Researcher: The target is the RNA polymerase sigma-70 region 2 domain-containing protein from Mycoplasma todarodis.

Target sequence: MLSKEIENLKKMSNTEIINKMLLDYNEAFDLVIANNQWSFSATPLEKEDVKNIFLSRIPTFIAEYNPEYNLKLKTFLCIRLKHVIFNESRKHNTHKYKVLNQRTQLLDRKYSVKCFSLPDTESHLDFSVLKPFEYSVYLSLFEACKSISFVAREHNVSRYIVERALIEIKRKIKKQLQ

Starting minibinder: SSSSSEDLKGLTRKELIDRLIFLIYALGFNISMYNIIMNKKNPSEKEKRFAAFLKEEIKEVKERIKEIIEALQ

The predicted pose of the binder on its target:
Amino acid sequence: MLSKEIENLKKMSNTEIINKMLLDYNEAFDLVIANNQWSFSATPLEKEDVKNIFLSRIPTFIAEYNPEYNLKLKTFLCIRLKHVIFNESRKHNTHKYKVLNQRTQLLDRKYSVKCFSLPDTESHLDFSVLKPFEYSVYLSLFEACKSISFVAREHNVSRYIVERALIEIKRKIKKQLQ
Amino acid sequence: SSSSSEDLKGLTRKELIDRLIFLIYALGFNISMYNIIMNKKNPSEKEKRFAAFLKEEIKEVKERIKEIIEALQ
């Protein structure tokens, strides 16, 4: 059923896809934008600018969506929207790289205990085995949707150091699954 | 009704681990957004509906993660 709905969606024109995703999910999109406005609030970007950029990319995101991952389409699109928000903020404000980095650090400090108090799932995966830098890289890459290059600049390290941390993150997670 | 564990039988170990890492990331997003909404003093009805959706998604993603962990055993 879900796979059939996705196959039907992929057959639609770009305009039809965008209109259907707005019909179905616009409320969630607006909430994601509102709760992440801080990342672009000092740029010339308005909420509508970010939303229109996201909407133009929806057909591409639908083509990339794999329902076999059992992540609902709504959630997948909201994650991609958060990624669009951060990427567009970065493009339109080079001075904001410092401001965004400061906001990210403040959010990490403010929410560090809450974000790491994951329900029940933590009994299966232990993130305390990650070194502090590896855990910071994990949060930046996987929760905040940042690129390896962005994370490297954020931590003032080379891309190589971030890539090595990612390898160790994957190895430590994989080891817990054996 | 999640018979999607059959979907996992044809996957390589690398594919299972990549899905697992992706789903752990999605779980982090869902929990973060849920907590942001639920920490508000007076969340709107739209925010309450989105939080309810996120709460159910958290449950489903956790279950899928458990299935992948079992497939990796």
């Amino acid at each position: 059923m879900l796979s059939k709905e996705i196959e039907n969606l992929k057959k639609m024109s770009n305009t039809e896809i965008i209109n259907k995703m707005l019909l179905d999910y616009n409320e969630a999109f607006d909430l994601v934008i509102a709760n992440n406005q801080w990342s672009f609030s000092a740029t010339p970007l308005e909420k509508e600018d970010v939303k229109n950029i996201f909407l133009s990319r929806i057909p591409t995101f639908i083509a990339e969506y794999n329902p076999e991952y059992n992540l609902k389409l709504k959630t997948f699109l909201c994650i991609r929207l958060k990624h669009v928000i951060f990427n567009e903020s970065r493009k339109h404000n080079t001075h904001k790289y410092k401001v965004l980095n400061q906001r990210t650090q403040l959010l990490d400090r403010k929410y560090s205990v809450k974000c790491f108090s994951l329900p029940d799932t933590e009994s299966h995966l232990d993130f305390s085995v990650l070194k502090p830098f590896e855990y910071s890289v994990y949060l930046s890459l996987f929760e905040a949707c940042k690129s390896i290059s962005f994370v490297a600049r954020e931590h003032n390290v080379s891309r190589y150091i971030v890539e090595r941390a990612l390898i160790e993150i994957k190895r430590k997670i994989k080891k817990q699954l054996q | 009704s999640s018979s999607s564990s059959e979907d996992l039988k044809g996957l390589t170990r690398k594919e299972l681990i990549d899905r697992l890492i992706f789903l752990i990331y999605a779980l982090g997003f869902n929990i973060s957004m849920y907590n942001i909404i639920m920490n508000k003093k007076n969340p709107s009805e739209k925010e309450k509906r989105f939080a309810a959706f996120l709460k159910e998604e958290i449950k489903e993603v956790k279950e899928r993660i458990k299935e992948i962990i079992e497939a990796l055993q």

Modeller: All structures and binding outcomes here are computed, not measured.

Researcher: The first step gives the binder lysine in place of Leu23, methionine in place of Phe29, leucine in place of Phe53 and alanine in place of Glu56. What happens?

Modeller: It is a far poorer predicted binder than the start, which remains our template, the best design so far. No reliable pose emerges. Phe29 lay against the target's Cys78, Ile79 and Lys82, and Phe53 against its Lys72 and Lys74, so losing those rings may matter.

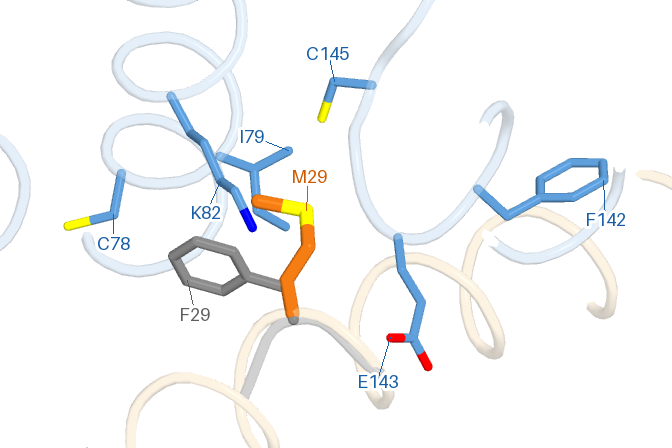
Methionine in place of Phe29, overlaid on the earlier pose near target Cys78, Ile79 and Lys82, with the old side chain gray, the new orange and target residues blue. Here and below, any dashes link polar atoms that lie close in one sampled model; the discussion ignores those that don't recur across predictions.

Researcher: What about arginine in place of Phe29 and methionine in place of Phe53?

Modeller: Again a far poorer predicted binder, with no trustworthy pose. The same rings go, and arginine would bring positive charge near the target's Lys82, plausibly a bad match.

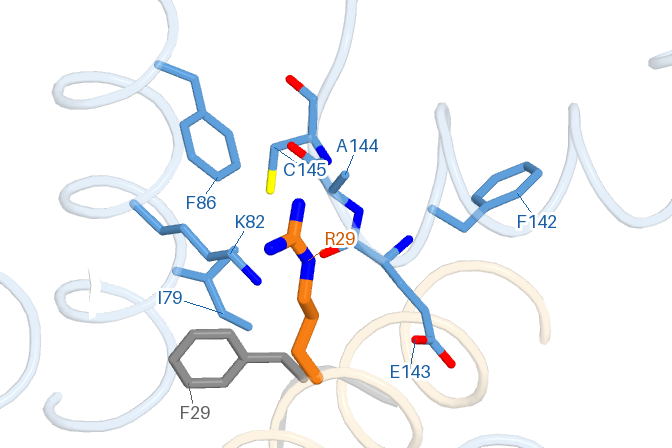
Arginine in place of Phe29, overlaid on the earlier pose near target Ile79 and Lys82.

Researcher: Next come aspartate in place of Leu8, serine in place of Thr12, isoleucine in place of Gly28 and tryptophan in place of Phe53.

Modeller: That is a poorer predicted binder. Positions 8 and 12 make no lasting target contact, while Ile28 reaches the target's Tyr138. Trp53 trades the target's Lys72 for Thr75, and the binder's Phe50 leaves the target's Lys74. Added bulk may explain the shifted pose.

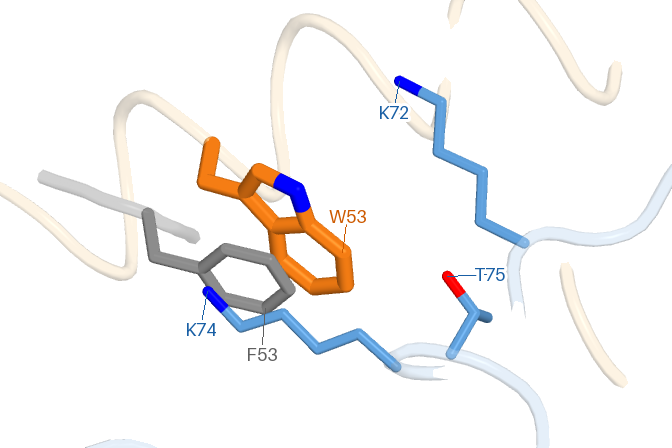
Tryptophan in place of Phe53, beside target Lys72, Lys74 and Thr75.

Researcher: And isoleucine in place of both Met33 and Val61?

Modeller: The result is a far poorer predicted binder that cannot be placed reliably. Met33 rested on the target's Asn35, and Val61 only grazed its Leu71. Branched isoleucine may fit badly where methionine could bend, though neither mutation is isolated.

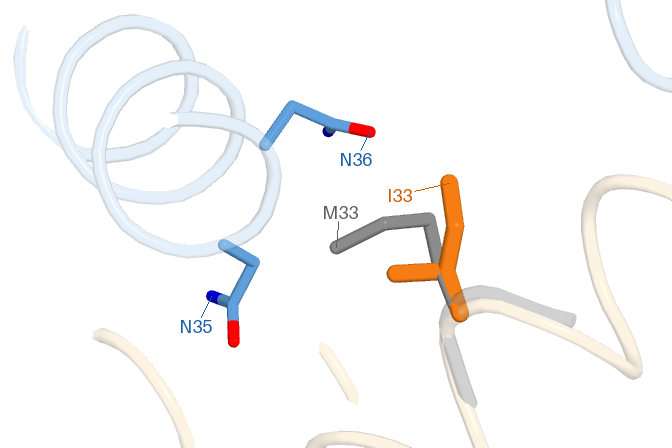
Isoleucine in place of Met33, overlaid on the earlier pose near target Asn35 and Asn36.

Researcher: How do arginine in place of Ile24 and valine in place of Glu56 fare?

Modeller: They make a poorer predicted binder. Ile24 leaned on the target's Tyr138, whereas arginine meets its Ser136 in a shifted pose. Position 56 skims the target's Lys72 either way, so the long, charged arginine is the likelier cause.

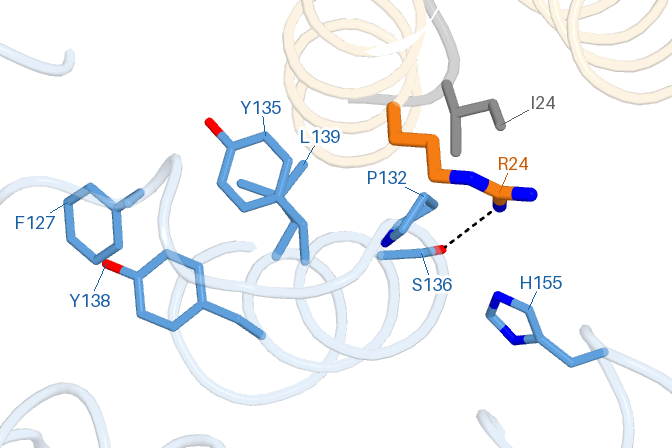
Arginine in place of Ile24, near target Ser136 and Tyr138.

Researcher: Take methionine in place of both Phe29 and Phe53, phenylalanine in place of Met33 and aspartate in place of Glu47.

Modeller: This variant is a far poorer predicted binder, and its pose is uncertain. Both original rings are gone, and the residues that touched the target's Asn35 and Leu31 change too, so the blame cannot be divided.

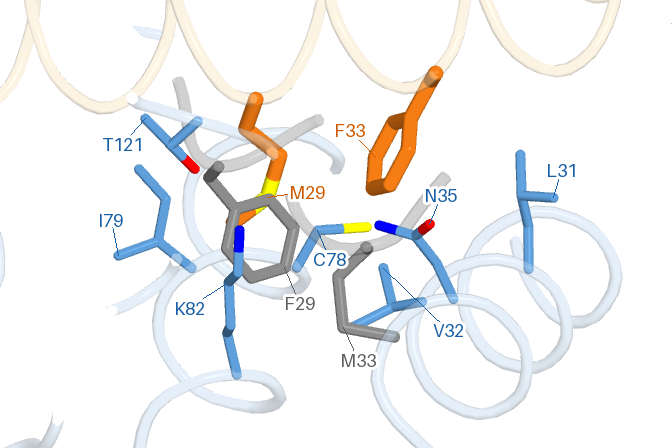
Methionine in place of Phe29 and phenylalanine in place of Met33, near target Asn35, Ile79 and Lys82.

Researcher: Now leucine in place of both Glu47 and Phe53, proline in place of Arg49 and aspartate in place of Glu57?

Modeller: We get a far poorer predicted binder, without a dependable pose. Arg49 formed a salt bridge with the target's Glu27. Proline cannot, and it tends to disrupt helices, making it a natural suspect. The other mutations alter residues that met the target's Leu31, Lys74 and Thr75.

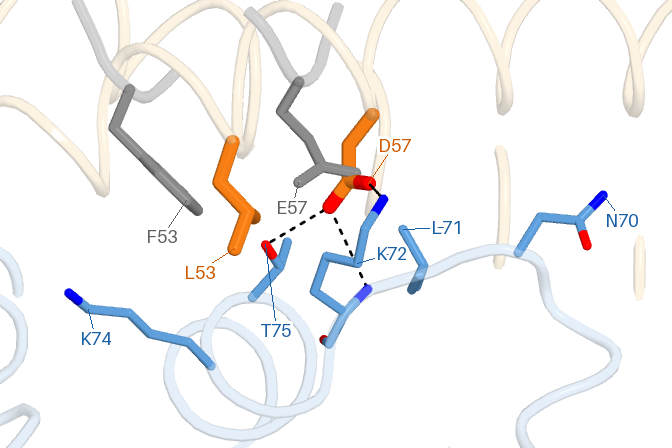
Aspartate in place of Glu57 and leucine in place of Phe53, near target Lys72, Lys74 and Thr75.

Researcher: What of tyrosine in place of Leu27 and leucine in place of Glu57?

Modeller: A far poorer predicted binder results, with no credible placement. Glu57 hydrogen-bonded to the target's Thr75, which leucine's side chain cannot do. Leu27 had no stable target contact, but a larger ring there could also interfere.

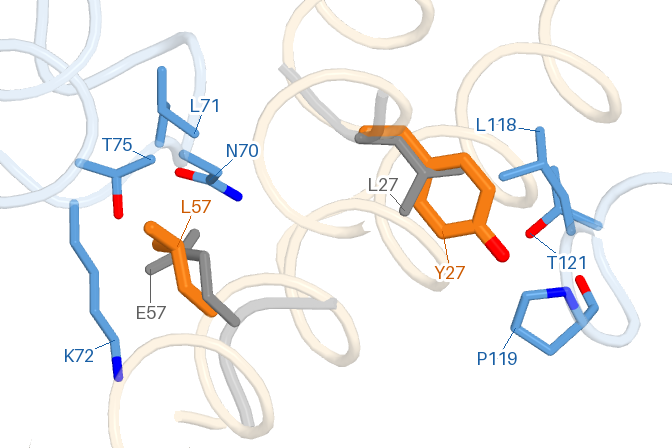
Leucine in place of Glu57 and tyrosine in place of Leu27, overlaid on the earlier pose near target Thr75 and Pro119.

Researcher: Then histidine in place of Tyr25 and leucine in place of Asn30?

Modeller: This is a far better predicted binder and becomes the template. Tyr25 sat against the target's Ile79 and Phe142. Histidine keeps Phe142, adds the target's His83 and Cys145, and hydrogen-bonds to His83 and the Phe142 backbone. Leu30 settles onto the target's Thr75, which asparagine only brushed. The pose shifts, bringing the binder's third helix against the target's Leu177, while Arg19 loses its salt bridge to the target's Glu68. A compact polar ring and added hydrophobic contact may both help.

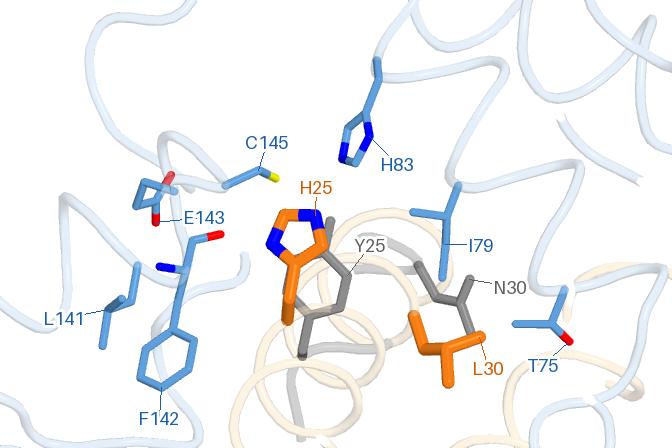
Histidine in place of Tyr25 and leucine in place of Asn30, near target Thr75, His83 and Phe142.

Researcher: On that template, what about tyrosine in place of Ser4 and threonine in place of Ile24?

Modeller: It is a comparable predicted binder, so the template stays. Threonine gives up isoleucine's contacts with the target's Tyr138, Phe142 and Ile173, while Tyr4 finds its Asn70. Either these offset each other or those contacts matter little.

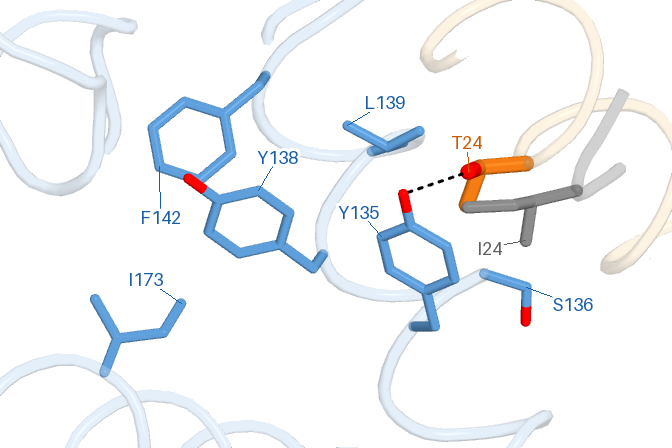
Threonine in place of Ile24, near target Tyr138, Phe142 and Ile173.

Researcher: Consider lysine in place of Arg19, leucine in place of Phe53, asparagine in place of Glu57 and methionine in place of Leu72.

Modeller: Neither a better nor a poorer predicted binder, and not kept. Lys19 forms a salt bridge with the target's Glu68, and Leu53 covers its Lys72 and Lys74, so that ring is dispensable here. Asn57 loses the salt bridge to Lys72, but hydrogen-bonds to the target's Thr75 and nearby backbone, perhaps compensating. Met72 makes no lasting contact.

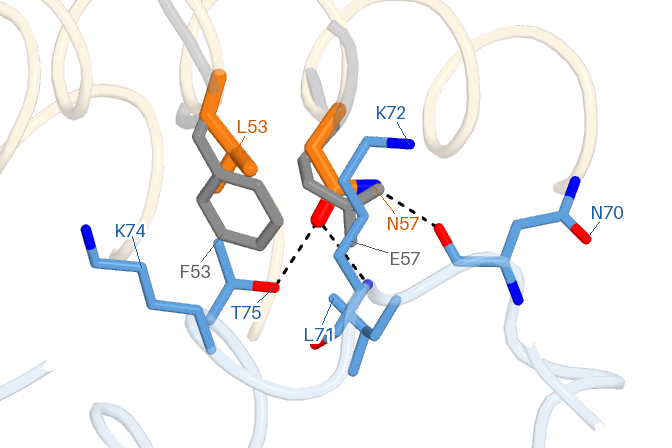
Asparagine in place of Glu57 and leucine in place of Phe53, near target Lys72 and Thr75, with the old binder overlaid on the new pose.

Researcher: And leucine in place of Asp7 with valine in place of Phe22?

Modeller: That gives a similar predicted binder, leaving the template unchanged. Position 7 stays off the target. Valine keeps the target's Tyr69 but no longer reaches its Leu71 and Phe76, so a smaller hydrophobic residue seems enough.

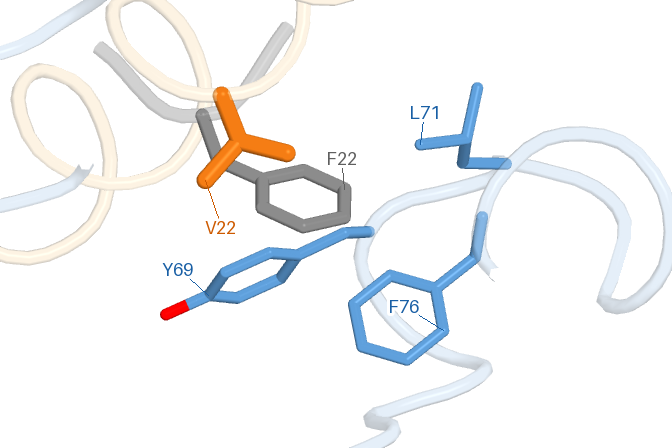
Valine in place of Phe22, near target Tyr69, Leu71 and Phe76.

Researcher: What follows from glutamate in place of Arg19, glutamine in place of Phe22, arginine in place of Leu30 and leucine in place of Ile65?

Modeller: A far poorer predicted binder, lacking a convincing pose. Glu19 would face the like-charged Glu68 of the target. Gln22 and Arg30 put polar groups where hydrophobic ones met its Leu71, Phe76 and Thr75, and Ile65 had touched its Leu177. Any of these could contribute.

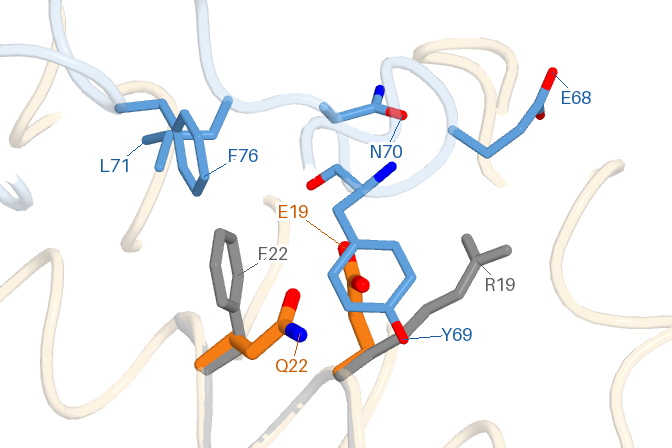
Glutamine in place of Phe22 and glutamate in place of Arg19, overlaid on the earlier pose near target Glu68 and Phe76.

Researcher: Next are isoleucine in place of Leu20, aspartate in place of Glu57, glutamate in place of Ile69 and phenylalanine in place of Leu72.

Modeller: The variant is a roughly equal predicted binder and is set aside. Asp57 loses the salt bridge to the target's Lys72 yet still hydrogen-bonds to its Thr75, suggesting that bond matters more. As the pose shifts, Ile20 and Phe72 move from the target's Lys170 to Leu177, and Glu69 hydrogen-bonds to its His124.

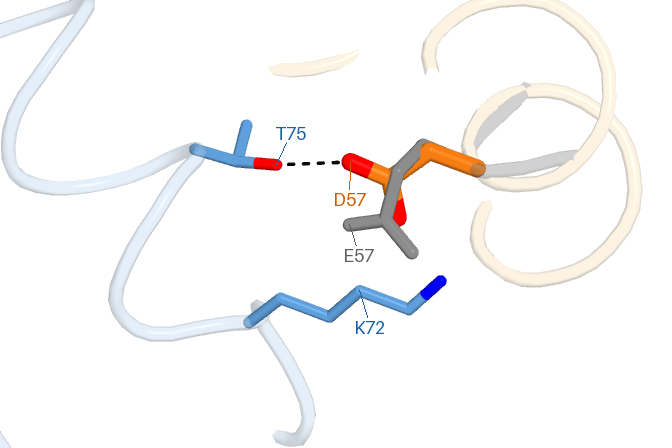
Aspartate in place of Glu57, near target Lys72 and Thr75, with the old binder overlaid on the new pose.

Researcher: How about leucine in place of Asp7, histidine in place of Leu23, threonine in place of Ile24 and glutamate in place of Met33?

Modeller: These yield a better predicted binder, our new template. Met33 merely touched the target's Asn35, whereas glutamate hydrogen-bonds to its Asn35 and Asn36 and forms a salt bridge with its Lys82. His23 lies against the target's Tyr69, which leucine hardly reached, and hydrogen-bonds to its backbone. Leu7 and Thr24 each appeared earlier without a gain, so the new polar contacts probably help most, even though the binder's His25 loses its hydrogen bonds.

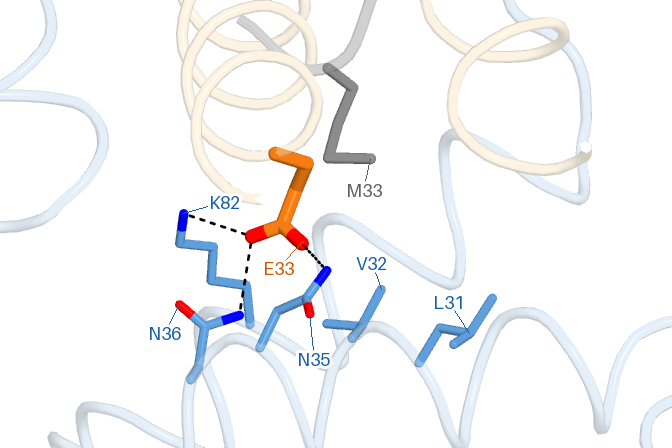
Glutamate in place of Met33, near target Asn35, Asn36 and Lys82.

Researcher: From there, glutamine in place of Ala26, alanine in place of Lys46, tyrosine in place of Glu47 and lysine in place of Ile69?

Modeller: It comes out a poorer predicted binder. Ala46 leaves the target's Glu27, and Lys69 loses isoleucine's contact with its Leu125. Tyr47 gains a fuller contact with the target's Leu31. Gln26 adds polar bulk against its Leu71 and Ile79, possibly driving the shift that takes the binder's Phe29 off the target's Cys78.

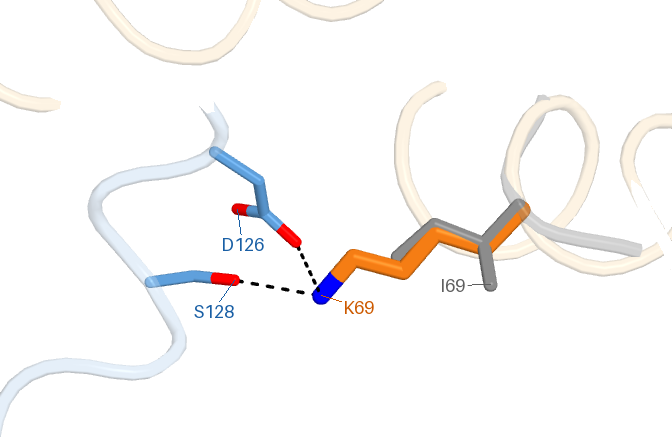
Lysine in place of Ile69, near target Asp126 and Ser128, with the old binder overlaid on the new pose.

Researcher: And arginine in place of His25, tyrosine in place of Phe29, glutamate in place of Lys46 and alanine in place of Glu57?

Modeller: That combination is a poorer predicted binder. Arg25 leaves the target's Phe142 for Glu143, and Tyr29 trades its Cys78 for Phe86. Glu46 puts like charge beside the target's Glu27, while Ala57 forfeits the bonds to its Lys72 and Thr75. Those last two changes look especially unfavorable.

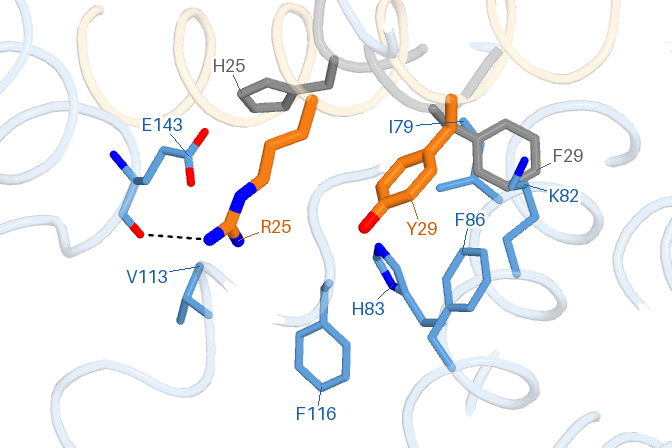
Tyrosine in place of Phe29 and arginine in place of His25, near target Lys82, Phe86 and Glu143.

Researcher: Which design is best overall?

Modeller: The template carrying Leu7, His23, Thr24, His25, Leu30 and Glu33 is a far better predicted binder than the start, with a confidently modelled interface.

Final sequence: SSSSSELLKGLTRKELIDRLIFHTHALGFLISEYNIIMNKKNPSEKEKRFAAFLKEEIKEVKERIKEIIEALQ

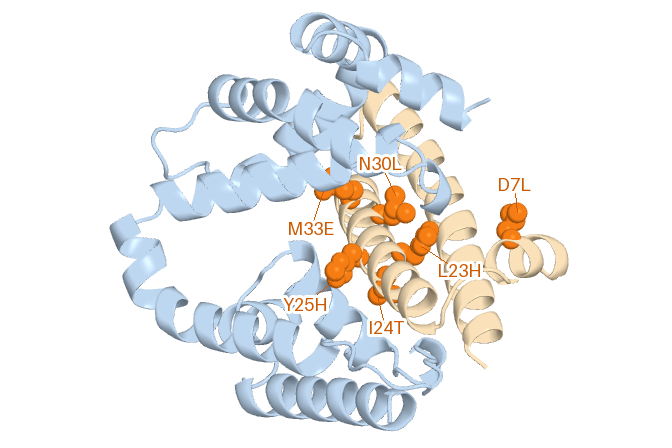
The final complex, with the target pale blue, the binder pale orange and side chains that differ from the start as orange spheres.

Researcher: What does this target want from a binder?

Modeller: The predictions favor a hydrophobic face on the second and third helices, edged with matched polar groups, though mutations always came in combination. Phe29 lies against the target's Cys78, Ile79 and Lys82, and every design replacing it fared worse. Ala26 meets the target's Leu71, Leu30 its Thr75, and Phe50, never varied, its Ala28, Leu31 and Val32. Positions 22 and 53 tolerate smaller hydrophobic residues.

The favored polar residues are histidine at 23 and 25, against the target's Tyr69 and Phe142, glutamate at 33 for its Asn35, Asn36 and Lys82, and a hydrogen-bonding side chain at 57 for its Thr75. Positive residues suit 19, near the target's Glu68, and 46 and 49, near its Glu27. The predictions argue against like charges at those sites, proline within a helix, arginine at 24, 29 or 30, and a nonpolar residue at 57.